A Computed Binder Against a Rhodococcus Methyltransferase, Mutation by Mutation

A tryptophan on a strand is the landmark of this site on the target, a SAM-dependent methyltransferase from Rhodococcus. Such enzymes transfer a methyl group from S-adenosylmethionine to their substrates. The structures and binding outcomes described here all came from a structure prediction model, and none was measured.

Target sequence: MDAHEWDLRYREEVPAPGSAPDPDVVEFVTALPAGRALDLGCGAGRHALWLALHAWQVHAVDFSTSALAAAVRAASPLPRATRDRLTWVDADVTTVEYRPEYDLVLVCDLHLLPESRRGLLRRAAGALRPGGTLIARTETIREEETGTHGSPCTPEELADDVRDLVTIVASRPASVETPAGIAGTGPHQPRAGALLVAFRRSVGS

Starting binder, 74 residues: MPAVINILLPDPESESGPHVLKVQILEDGRADIWVVSEDGNPKNDKKVATVDPVYEDGNLFFTYDGEDFKINLP

Structure prediction before any mutation:
């Protein structure tokens, strides 16, 4: 295990396979024509599966073999055409070189130290074709966990990581997901993270 | 130098639940094929073959256990 893995500080829990995609991701992606997507830190595949169901060609990257295996199993009942749109890559998202060919790059639910986060976001922006869209979201943090991680990343801090590379569409608190039928009881209520939506400028625009 | 890349894909013929294959791309371009353990412990993954894939147009092609595979690489 290299020194980079020492910088990762995040929850040990991975969302269950088949979890709904982030509502911010759905909102912004629904406005885009389907193309090639890169899901960096895909976990058990909640976004990658949703994208493939909506005709995207998806490369889904995560360093956890067990999370990816769960994602592969979750995809098994889907139509073959949907499964054929998914490639599951077991790799360190921060060290792989990506060609600038993606229409969409997602960096969701990763909790990294600021320097590592900046490096990853800049690499993600570099993977976009001109006119491609970056969506980044920091992890939703529960109230009882904030003391161990210091201050959460602000929307402005997230935007500053890539401002020179992209045109920013949105930089704001992420939408909060609340389980249906459960009103704000107990310490497991989610809290908003930061959301960034941006696109890589086209040449001559 | 290219990094080692591992690709996960289903084994579609399992009745006890889908087995998961891991295709480990080596530095010399060959690939090791592993069955990923059900218990999540990588020490229990089992290497079952080494293949010599063809690389074309960002895709990796190989035959394993009588089946042809095509993987679109990142």
């Amino acid at each position: 295990m290299d020194a980079h893995e020492w910088d990762l500080r995040y929850r040990e829990e991975v969302p269950a396979p088949g979890s709904a995609p982030d509502p911010d991701v759905v909102e912004f992606v629904t406005a885009l024509p389907a193309g090639r997507a890169l899901d960096l830190g895909c976990g058990a595949g909640r976004h990658a599966l949703w994208l493939a169901l909506h005709a995207w060609q998806v490369h889904a990257v995560d360093f956890s073999t067990s999370a990816l295996a769960a994602a592969v199993r979750a995809a098994s009942p889907l139509p073959r055409a949907t499964r054929d749109r998914l490639t599951w890559v077991d790799a360190d998202v921060t060290t792989v070189e990506y060609r600038p060919e993606y229409d969409l790059v997602l960096v969701c639910d990763l909790h990294l130290l600021p320097e590592s986060r900046r490096g990853l976001l800049r690499r993600a922006a570099g993977a976009l074709r001109p006119g491609g869209t970056l969506i980044a979201r920091t992890e939703t943090i529960r109230e009882e966990e904030t003391g161990t991680h210091g201050s959460p990343c602000t929307p402005e801090e997230l935007a500053d990581d890539v401002r020179d590379l992209v045109t920013i569409v949105a930089s704001r608190p992420a939408s909060v997901e609340t389980p249906a039928g459960i009103a704000g009881t107990g310490p497991h209520q989610p809290r908003a993270g930061a959301l960034l939506v941006a696109f890589r400028r086209s040449v001559g625009s | 130098m290219p990094a080692v890349i591992n690709i996960l894909l289903p084994d579609p013929e399992s009745e006890s639940g889908p087995h998961v294959l891991k295709v480990q791309i080596l530095e010399d371009g060959r690939a090791d094929i592993w069955v990923v353990s059900e218990d999540g412990n990588p020490k229990n993954d089992k290497k079952v073959a080494t293949v010599d894939p063809v690389y074309e147009d960002g895709n990796l092609f190989f035959t394993y256990d009588g089946e042809d595979f095509k993987i679109n690489l990142p």

The landmark is Trp88 of the target. It sits in the strand Thr87-Trp88-Val89-Asp90-Ala91, beside a helix that carries Leu68, Ala69, Val72, Arg73 and Ser76. In the starting model, the binder's first strand ran along the target strand: Leu8 paired with Trp88 and Asn6 with Asp90, both through backbone hydrogen bonds. Leu8 also rested on Leu68 and Ala69, while Pro10 and Val20 covered more of the helix. At the binder's other end, Asn72 hydrogen-bonded to His59, and Pro74 sat against His59 and Val89. Each variant below was compared with the running best, which at first was this starting design.

1. The first variant carried arginine in place of Ile5, on the binder's first strand. It ranked better and became the running best. Ile5 had rested on the target's Val89, whereas Arg5 made no steady contact of its own. The binder's Val4 moved onto Val89 instead, which may have preserved the greasy contact there. The contacts do not show what the arginine itself contributed.

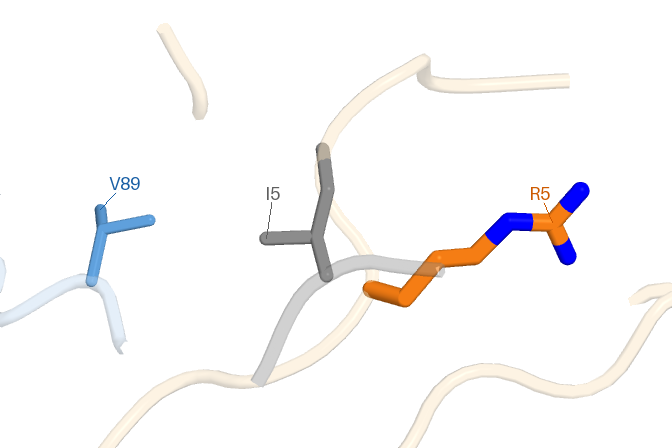
The mutation of Ile5 to arginine near the target's Val89, with the old side chain in gray, the new one in orange and the target's residue in blue. The close-ups each come from a single predicted structure, whose polar contacts are dashed; some don't hold up in repeat predictions, and the text doesn't count them.

2. Three mutations came together next: tyrosine in place of Leu9, phenylalanine in place of Glu38 and glycine in place of Leu73. This variant ranked far worse, so the running best stood. Before the change, the three binder residues had made only light contacts, with the target's Val72, Arg73 and His59 respectively. The model could not place the new interface reliably, so there are no new contacts to read, and the blame cannot be assigned to any one mutation.

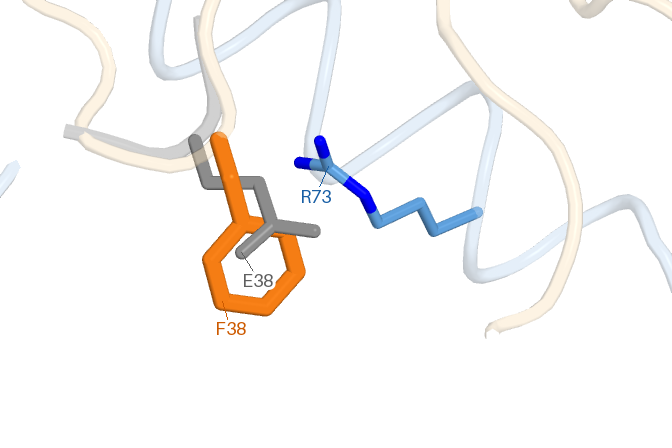
Phenylalanine in place of Glu38 near the target's Arg73, with the variant laid onto the earlier design's pose.

3. Methionine in place of Pro74, in the loop at the binder's end, ranked worse and was set aside. Pro74 had rested against the target's His59 and Val89. Met74 gave up both contacts, and its backbone formed a hydrogen bond to Arg36 instead. The new bond probably did not repay the lost hydrophobic contact with Val89.

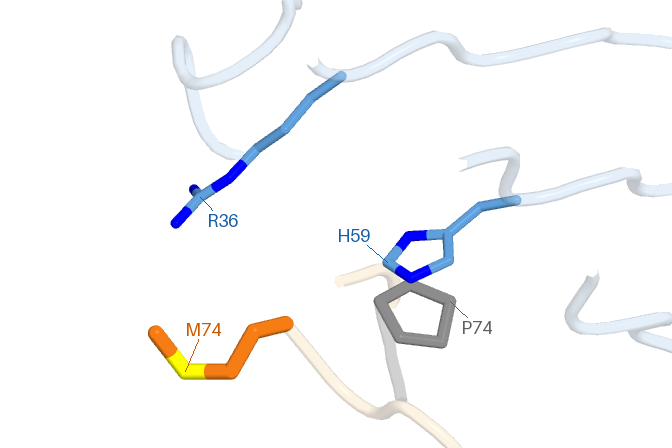
Methionine in place of Pro74 near the target's Arg36 and His59, with the old binder laid onto the new pose.

4. With leucine in place of Asn6, on the first strand, the variant was expected to reduce affinity, and the running best was kept. Leu6 still paired with the target's Asp90 through its backbone and still rested against it, although the pose shifted. The listed contacts therefore explain little. One possible cost is that leucine's side chain offers the acidic Asp90 no hydrogen-bonding group, whereas asparagine's does.

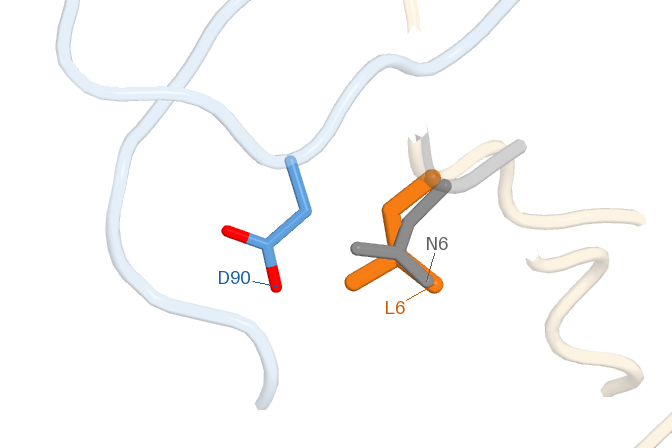
Leucine in place of Asn6 beside the target's Asp90.

5. Alanine in place of Val36 was predicted to reduce affinity by a large margin, and it was not carried forward. Val36 sits in a binder loop, where it had lightly touched Thr65 and Ala69 of the target. Ala36 held no steady contact with either. The smaller side chain probably left a gap, though the drop was larger than such light contacts would suggest.

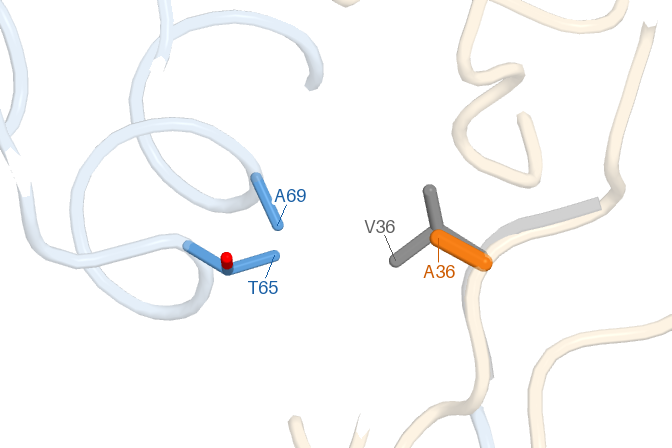
Alanine in place of Val36 near the target's Thr65 and Ala69.

6. Threonine in place of Pro10, near the end of the first strand, ranked level with the running best, which was retained. Pro10 had rested firmly on the target's Val72. Thr10 touched Val72, Ser76 and Arg83, but only lightly. Wider, weaker contact may have roughly balanced the narrower, firmer one.

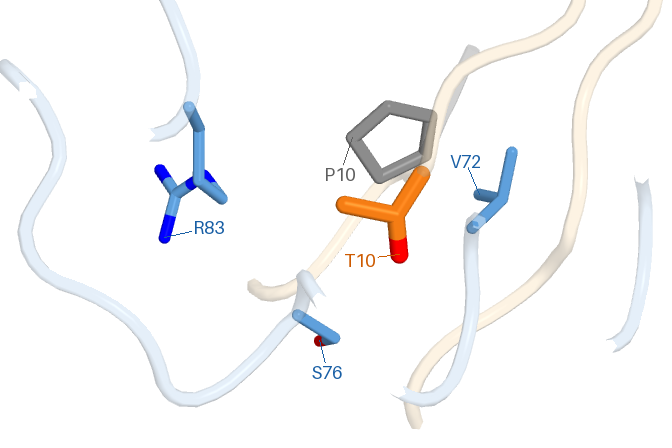
Threonine in place of Pro10 near the target's Val72, Ser76 and Arg83.

7. Isoleucine in place of Leu8 made no real difference to the ranking, and leucine stayed. Leu8 had sat on the target's Leu68 and Ala69 while pairing with Trp88 through its backbone. Ile8 kept the pairing and the contact with Leu68, but exchanged Ala69 for Val72 and Asp90. The binder's Val36 also settled on Thr65. The two side chains are similar in size and greasiness, which probably explains the tie.

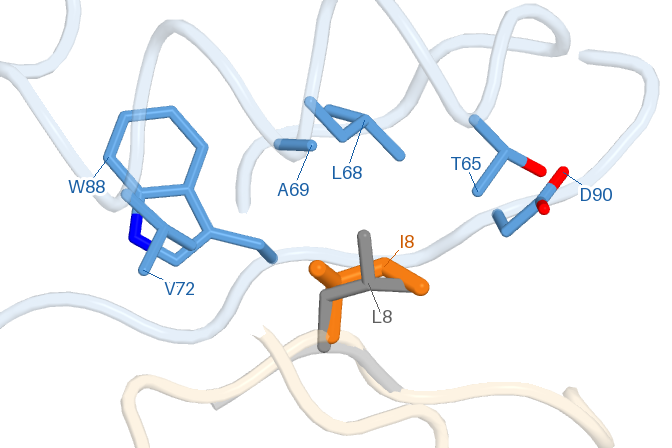
Isoleucine in place of Leu8 among the target's Thr65, Leu68, Ala69, Val72, Trp88 and Asp90.

8. Isoleucine in place of Glu38, in the same loop as Val36, was expected to enhance affinity. It joined Arg5 in the running best. The contacts do not account for the gain, since both side chains only brushed the target's Arg73. Simple charge would have argued the other way, because glutamate and arginine attract.

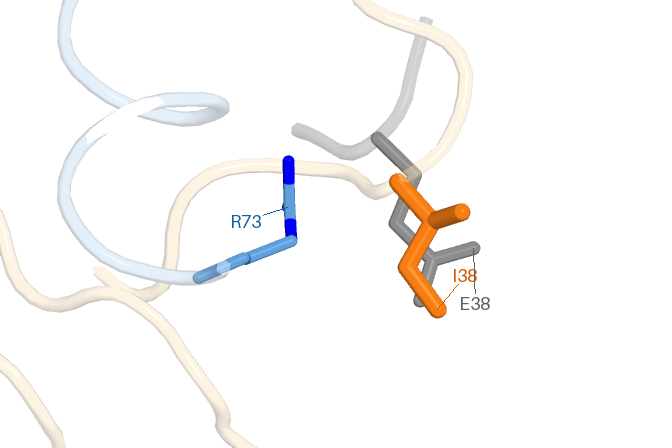
Isoleucine in place of Glu38 near the target's Arg73.

9. Another triple variant had lysine in place of Leu8, phenylalanine in place of Ile71 and histidine in place of Leu73. It fell far below the running best, which did not change. Leu8 had been the main contact of the three, resting on Leu68 and Ala69 and pairing with Trp88. Ile71 and Leu73 had touched the target only lightly, at Thr87 and His59. The new interface could not be modelled reliably. A charged lysine against that greasy patch is a plausible fault, but the variant does not isolate it.

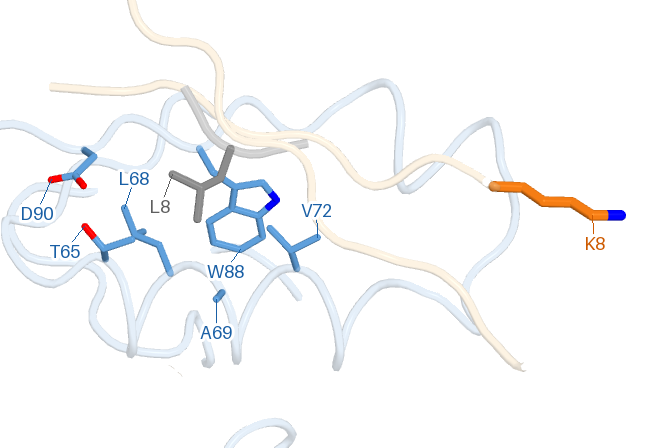
Lysine in place of Leu8 near the target's Leu68, Ala69, Val72 and Trp88, with the variant laid onto the earlier design's pose.

10. Leucine in place of Pro18, leucine in place of Val20 and phenylalanine in place of Asn72 were tried together. The predicted loss of affinity was large, and none of them was kept. Leu18 gained a backbone hydrogen bond to the target's Arg73, while Leu20 kept Ala69 and Val72 but left Arg73. Phe72 spread over Arg36, Gln57 and His59 and kept its backbone hydrogen bonds to His59 and Thr87, but the side-chain bond to His59 was gone. The pose shifted, Val4 lost Val89 and Val96, and Leu8 lost Ala69. The added bulk may have disturbed the fit, though which mutation did so is unknown.

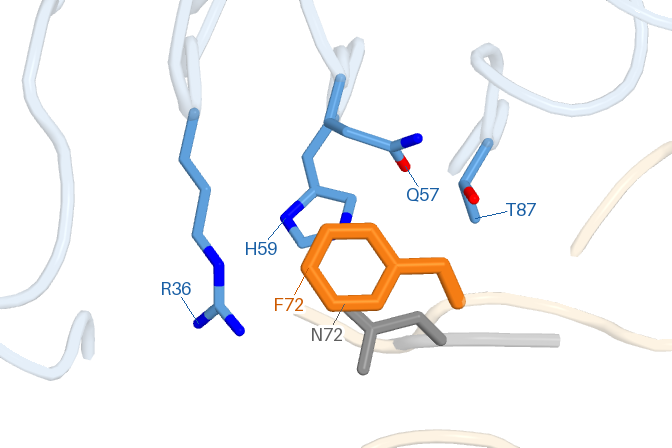
Phenylalanine in place of Asn72 near the target's Arg36, Gln57, His59 and Thr87.

11. Threonine in place of Ile7, in the middle of the first strand, ranked far worse and was dropped. Ile7 had only lightly touched the target's Thr87 and Trp88. The side chain of Thr7 gained a hydrogen bond to the backbone of Trp88, while Val4 lost its contact with Val96. That extra bond apparently did not make up for the smaller, more polar side chain.

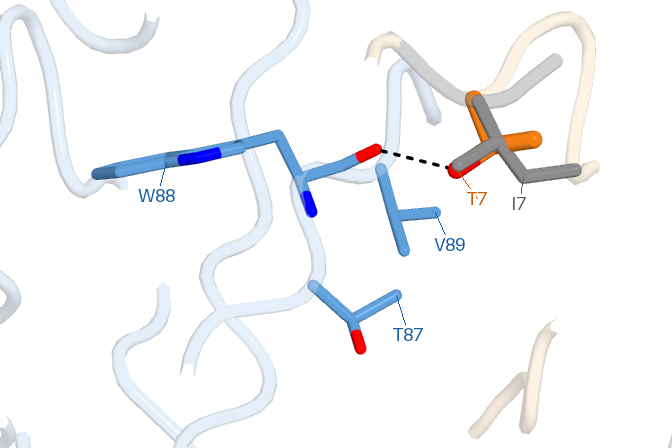
Threonine in place of Ile7 near the target's Thr87, Trp88 and Val89.

12. This variant combined tryptophan in place of Pro10, leucine in place of Asp11 and leucine in place of Ile33. It ranked better, and all three mutations entered the running best alongside Arg5 and Ile38. Trp10 rested on Val72, Ser76 and Arg83, where Pro10 had held only Val72; its large aromatic surface probably accounts for the wider reach. Positions 11 and 33 made no steady contact with the target before or after. Elsewhere, Arg5 now paired with Asp90 through its backbone, rested against it and formed a salt bridge with it. Val4 lost Val96, and Asn72 lost its backbone bond to Thr87. The gain belongs to the set, since no variant separated its members.

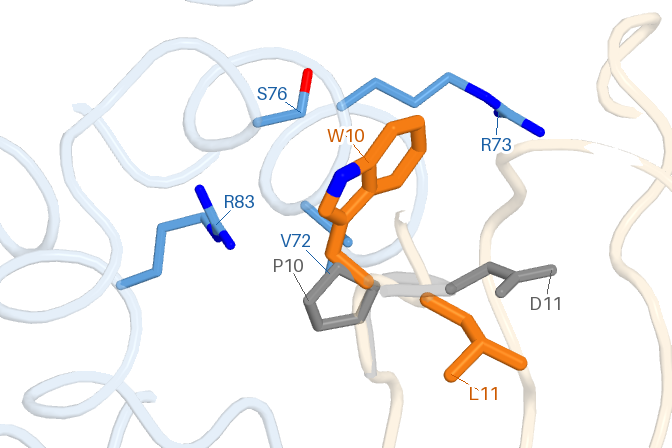
Tryptophan in place of Pro10 and leucine in place of Asp11 near the target's Val72, Arg73, Ser76 and Arg83.

13. Leucine in place of Ala3, histidine in place of Arg5 and lysine in place of Pro74 made up the next variant. It was expected to reduce affinity severely, and the running best remained. His5 lost every contact Arg5 had made with Asp90 and Ala91, including the salt bridge. Leu3 touched Val96, Glu97 and Arg99 lightly. Lys74 left Val89 and Tyr98 and lay against Arg36, where two positive charges probably repel. The pose shifted, and the binder's Met1 and Pro2 found new contacts on His59, Val96 and Tyr98. Asn6 lost its side-chain bond to Asp90, however, and Trp10 lost Arg83. The three effects cannot be separated.

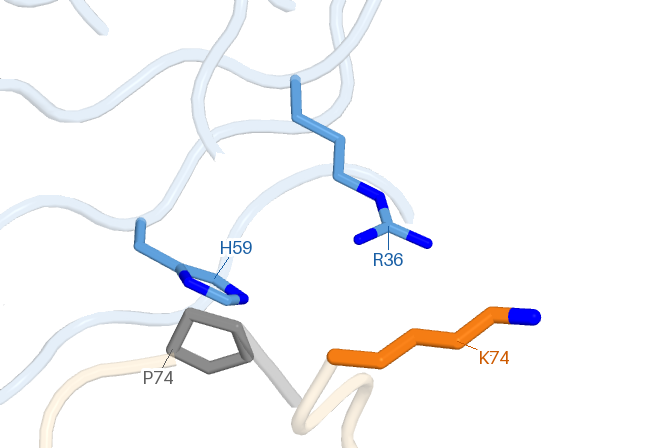
Lysine in place of Pro74 near the target's Arg36 and His59, with the old binder laid onto the new pose.

14. Arginine in place of Val4, tyrosine in place of Arg5 and aspartate in place of Leu8 were then combined. The variant ranked far worse and was rejected. Arg4 and Tyr5 made no steady contact, so the hold on Val89 and the salt bridge to Asp90 both vanished. Asp8 lost the backbone pairing and only grazed Trp88; its charge probably suits the greasy Leu68 and Ala69 poorly. Asn6 also came away from Asp90 as the pose shifted. Again, no single mutation can be held responsible.

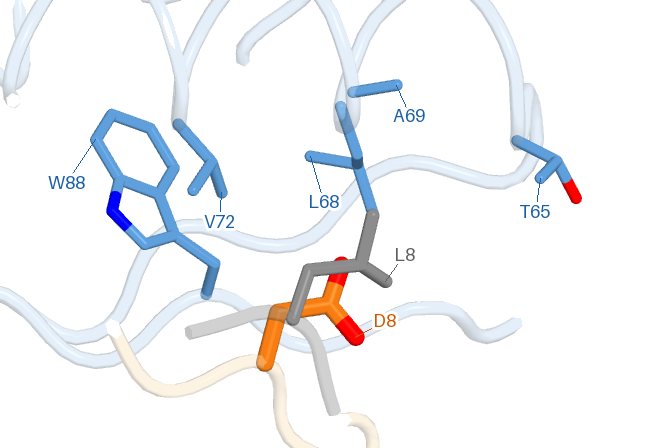
Aspartate in place of Leu8 near the target's Thr65, Leu68, Ala69, Val72 and Trp88.

15. Valine in place of Ile38 was predicted to bind about as well as the running best, which was left unchanged. Both side chains touched the target's Arg73 lightly. They are close in shape and equally greasy, so a similar ranking is unsurprising.

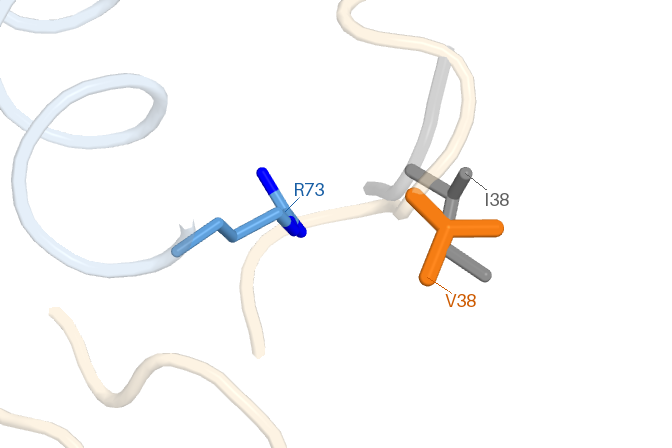
Valine in place of Ile38 near the target's Arg73.

16. Proline in place of Leu8 was tested alone, and it ranked far worse. The running best kept its leucine, with its contacts to Leu68 and Ala69 and its backbone pairing with Trp88. No reliable interface was modelled for the proline version. Proline is generally a poor fit within a paired strand, which is the likely reason here.

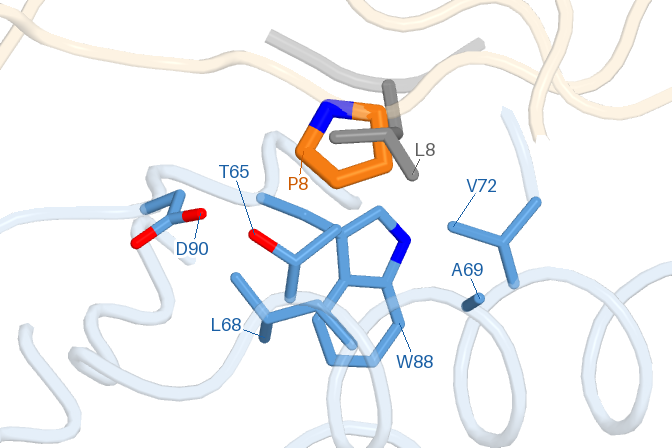
Proline in place of Leu8 near the target's Leu68, Ala69, Val72 and Trp88.

17. Aspartate in place of Ala3, phenylalanine in place of Asn6 and asparagine in place of Pro74 formed another triple variant. It too ranked far worse and was not adopted. Phe6 kept its backbone pairing and contact with Asp90 but lost the side-chain hydrogen bond, which phenylalanine cannot make. Asn74 exchanged the contacts with His59, Val89 and Tyr98 for a backbone bond to His59. Asp3 lightly touched Ala91 and Val96. Asn72 lost its side-chain bonds to Arg36 and His59, and Val36 lost its backbone bond to Arg73. The share of each mutation is unknown.

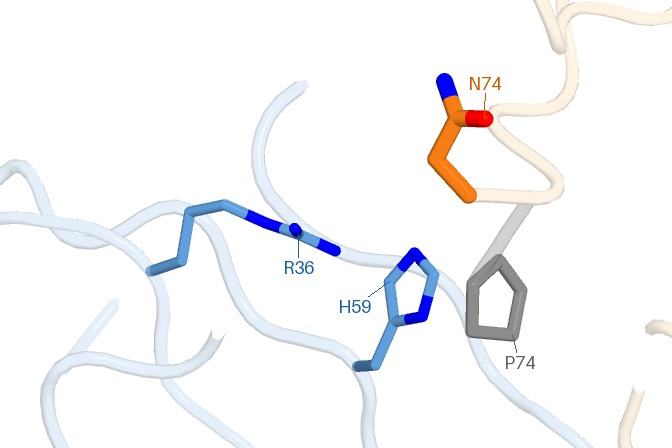
Asparagine in place of Pro74 near the target's Arg36 and His59, with the old binder laid onto the new pose.

18. Threonine in place of Asn6 was expected to reduce affinity, and asparagine was kept. Thr6 still paired with Asp90 through its backbone and rested against it, but the side-chain hydrogen bond was lost. Ile7 gained Thr87 and Val89, and Trp10 gained Arg73. Against that, Val4 left Val89, and Arg5 lost its backbone pairing with Asp90. Weaker engagement of Asp90 is the likeliest cost.

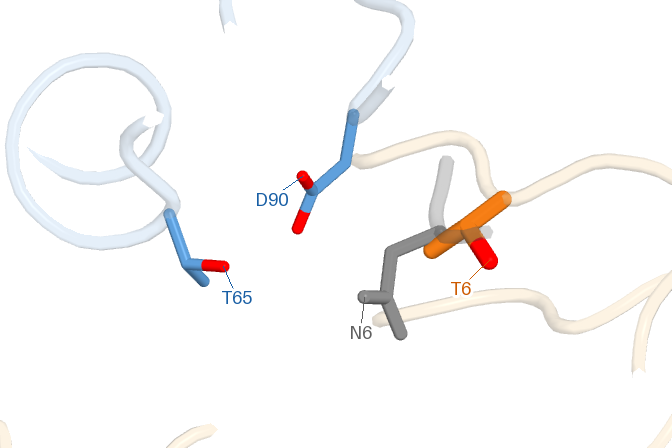
Threonine in place of Asn6 near the target's Thr65 and Asp90.

The overall best was therefore the variant that brought in Trp10, Leu11 and Leu33 on top of Arg5 and Ile38. It ranked far better than the starting design, and its interface was modelled with confidence. Beyond the contacts already described, Glu67 of the binder formed a salt bridge with the target's Arg80.

Final binder: MPAVRNILLWLPESESGPHVLKVQILEDGRADLWVVSIDGNPKNDKKVATVDPVYEDGNLFFTYDGEDFKINLP

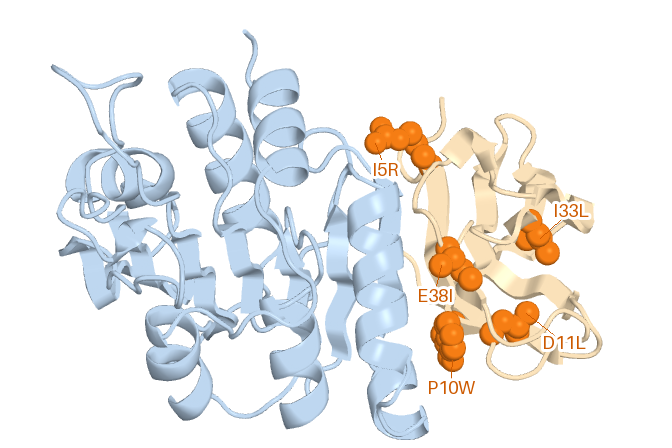
The whole final complex, with the target in pale blue, the binder in pale orange and the side chains that differ from the start as orange spheres.

What this target wants from a binder, as far as the predictions go, is a first strand that pairs with Trp88 and Asp90 while its side chains meet the neighboring helix. Position 8 favors a medium-sized greasy residue: leucine and isoleucine ranked alike, and proline alone was very costly. Lysine and aspartate appeared there only in groups that failed. Position 7 favors isoleucine over threonine. At position 6, asparagine is preferred to leucine or threonine, probably because its side chain can hydrogen-bond to Asp90.

Position 5 favors arginine over isoleucine. Its salt bridge with Asp90 appeared only later, and histidine and tyrosine were tried only in company. Tryptophan at position 10 is a promising cover for Val72, Ser76 and Arg83, although its benefit was never isolated. In the loop facing the helix, position 36 needs valine rather than alanine, and position 38 favors isoleucine or valine over glutamate, for reasons the contacts leave open. At the far end, proline at position 74 is favored over methionine; lysine, which would sit near Arg36, looks risky.

Val4, Val20 and Asn72 are also worth keeping, with less certainty, because their replacements were tested only within failed groups. The predictions advise most clearly against breaking the strand pairing at position 8, trimming Val36 or making position 7 more polar.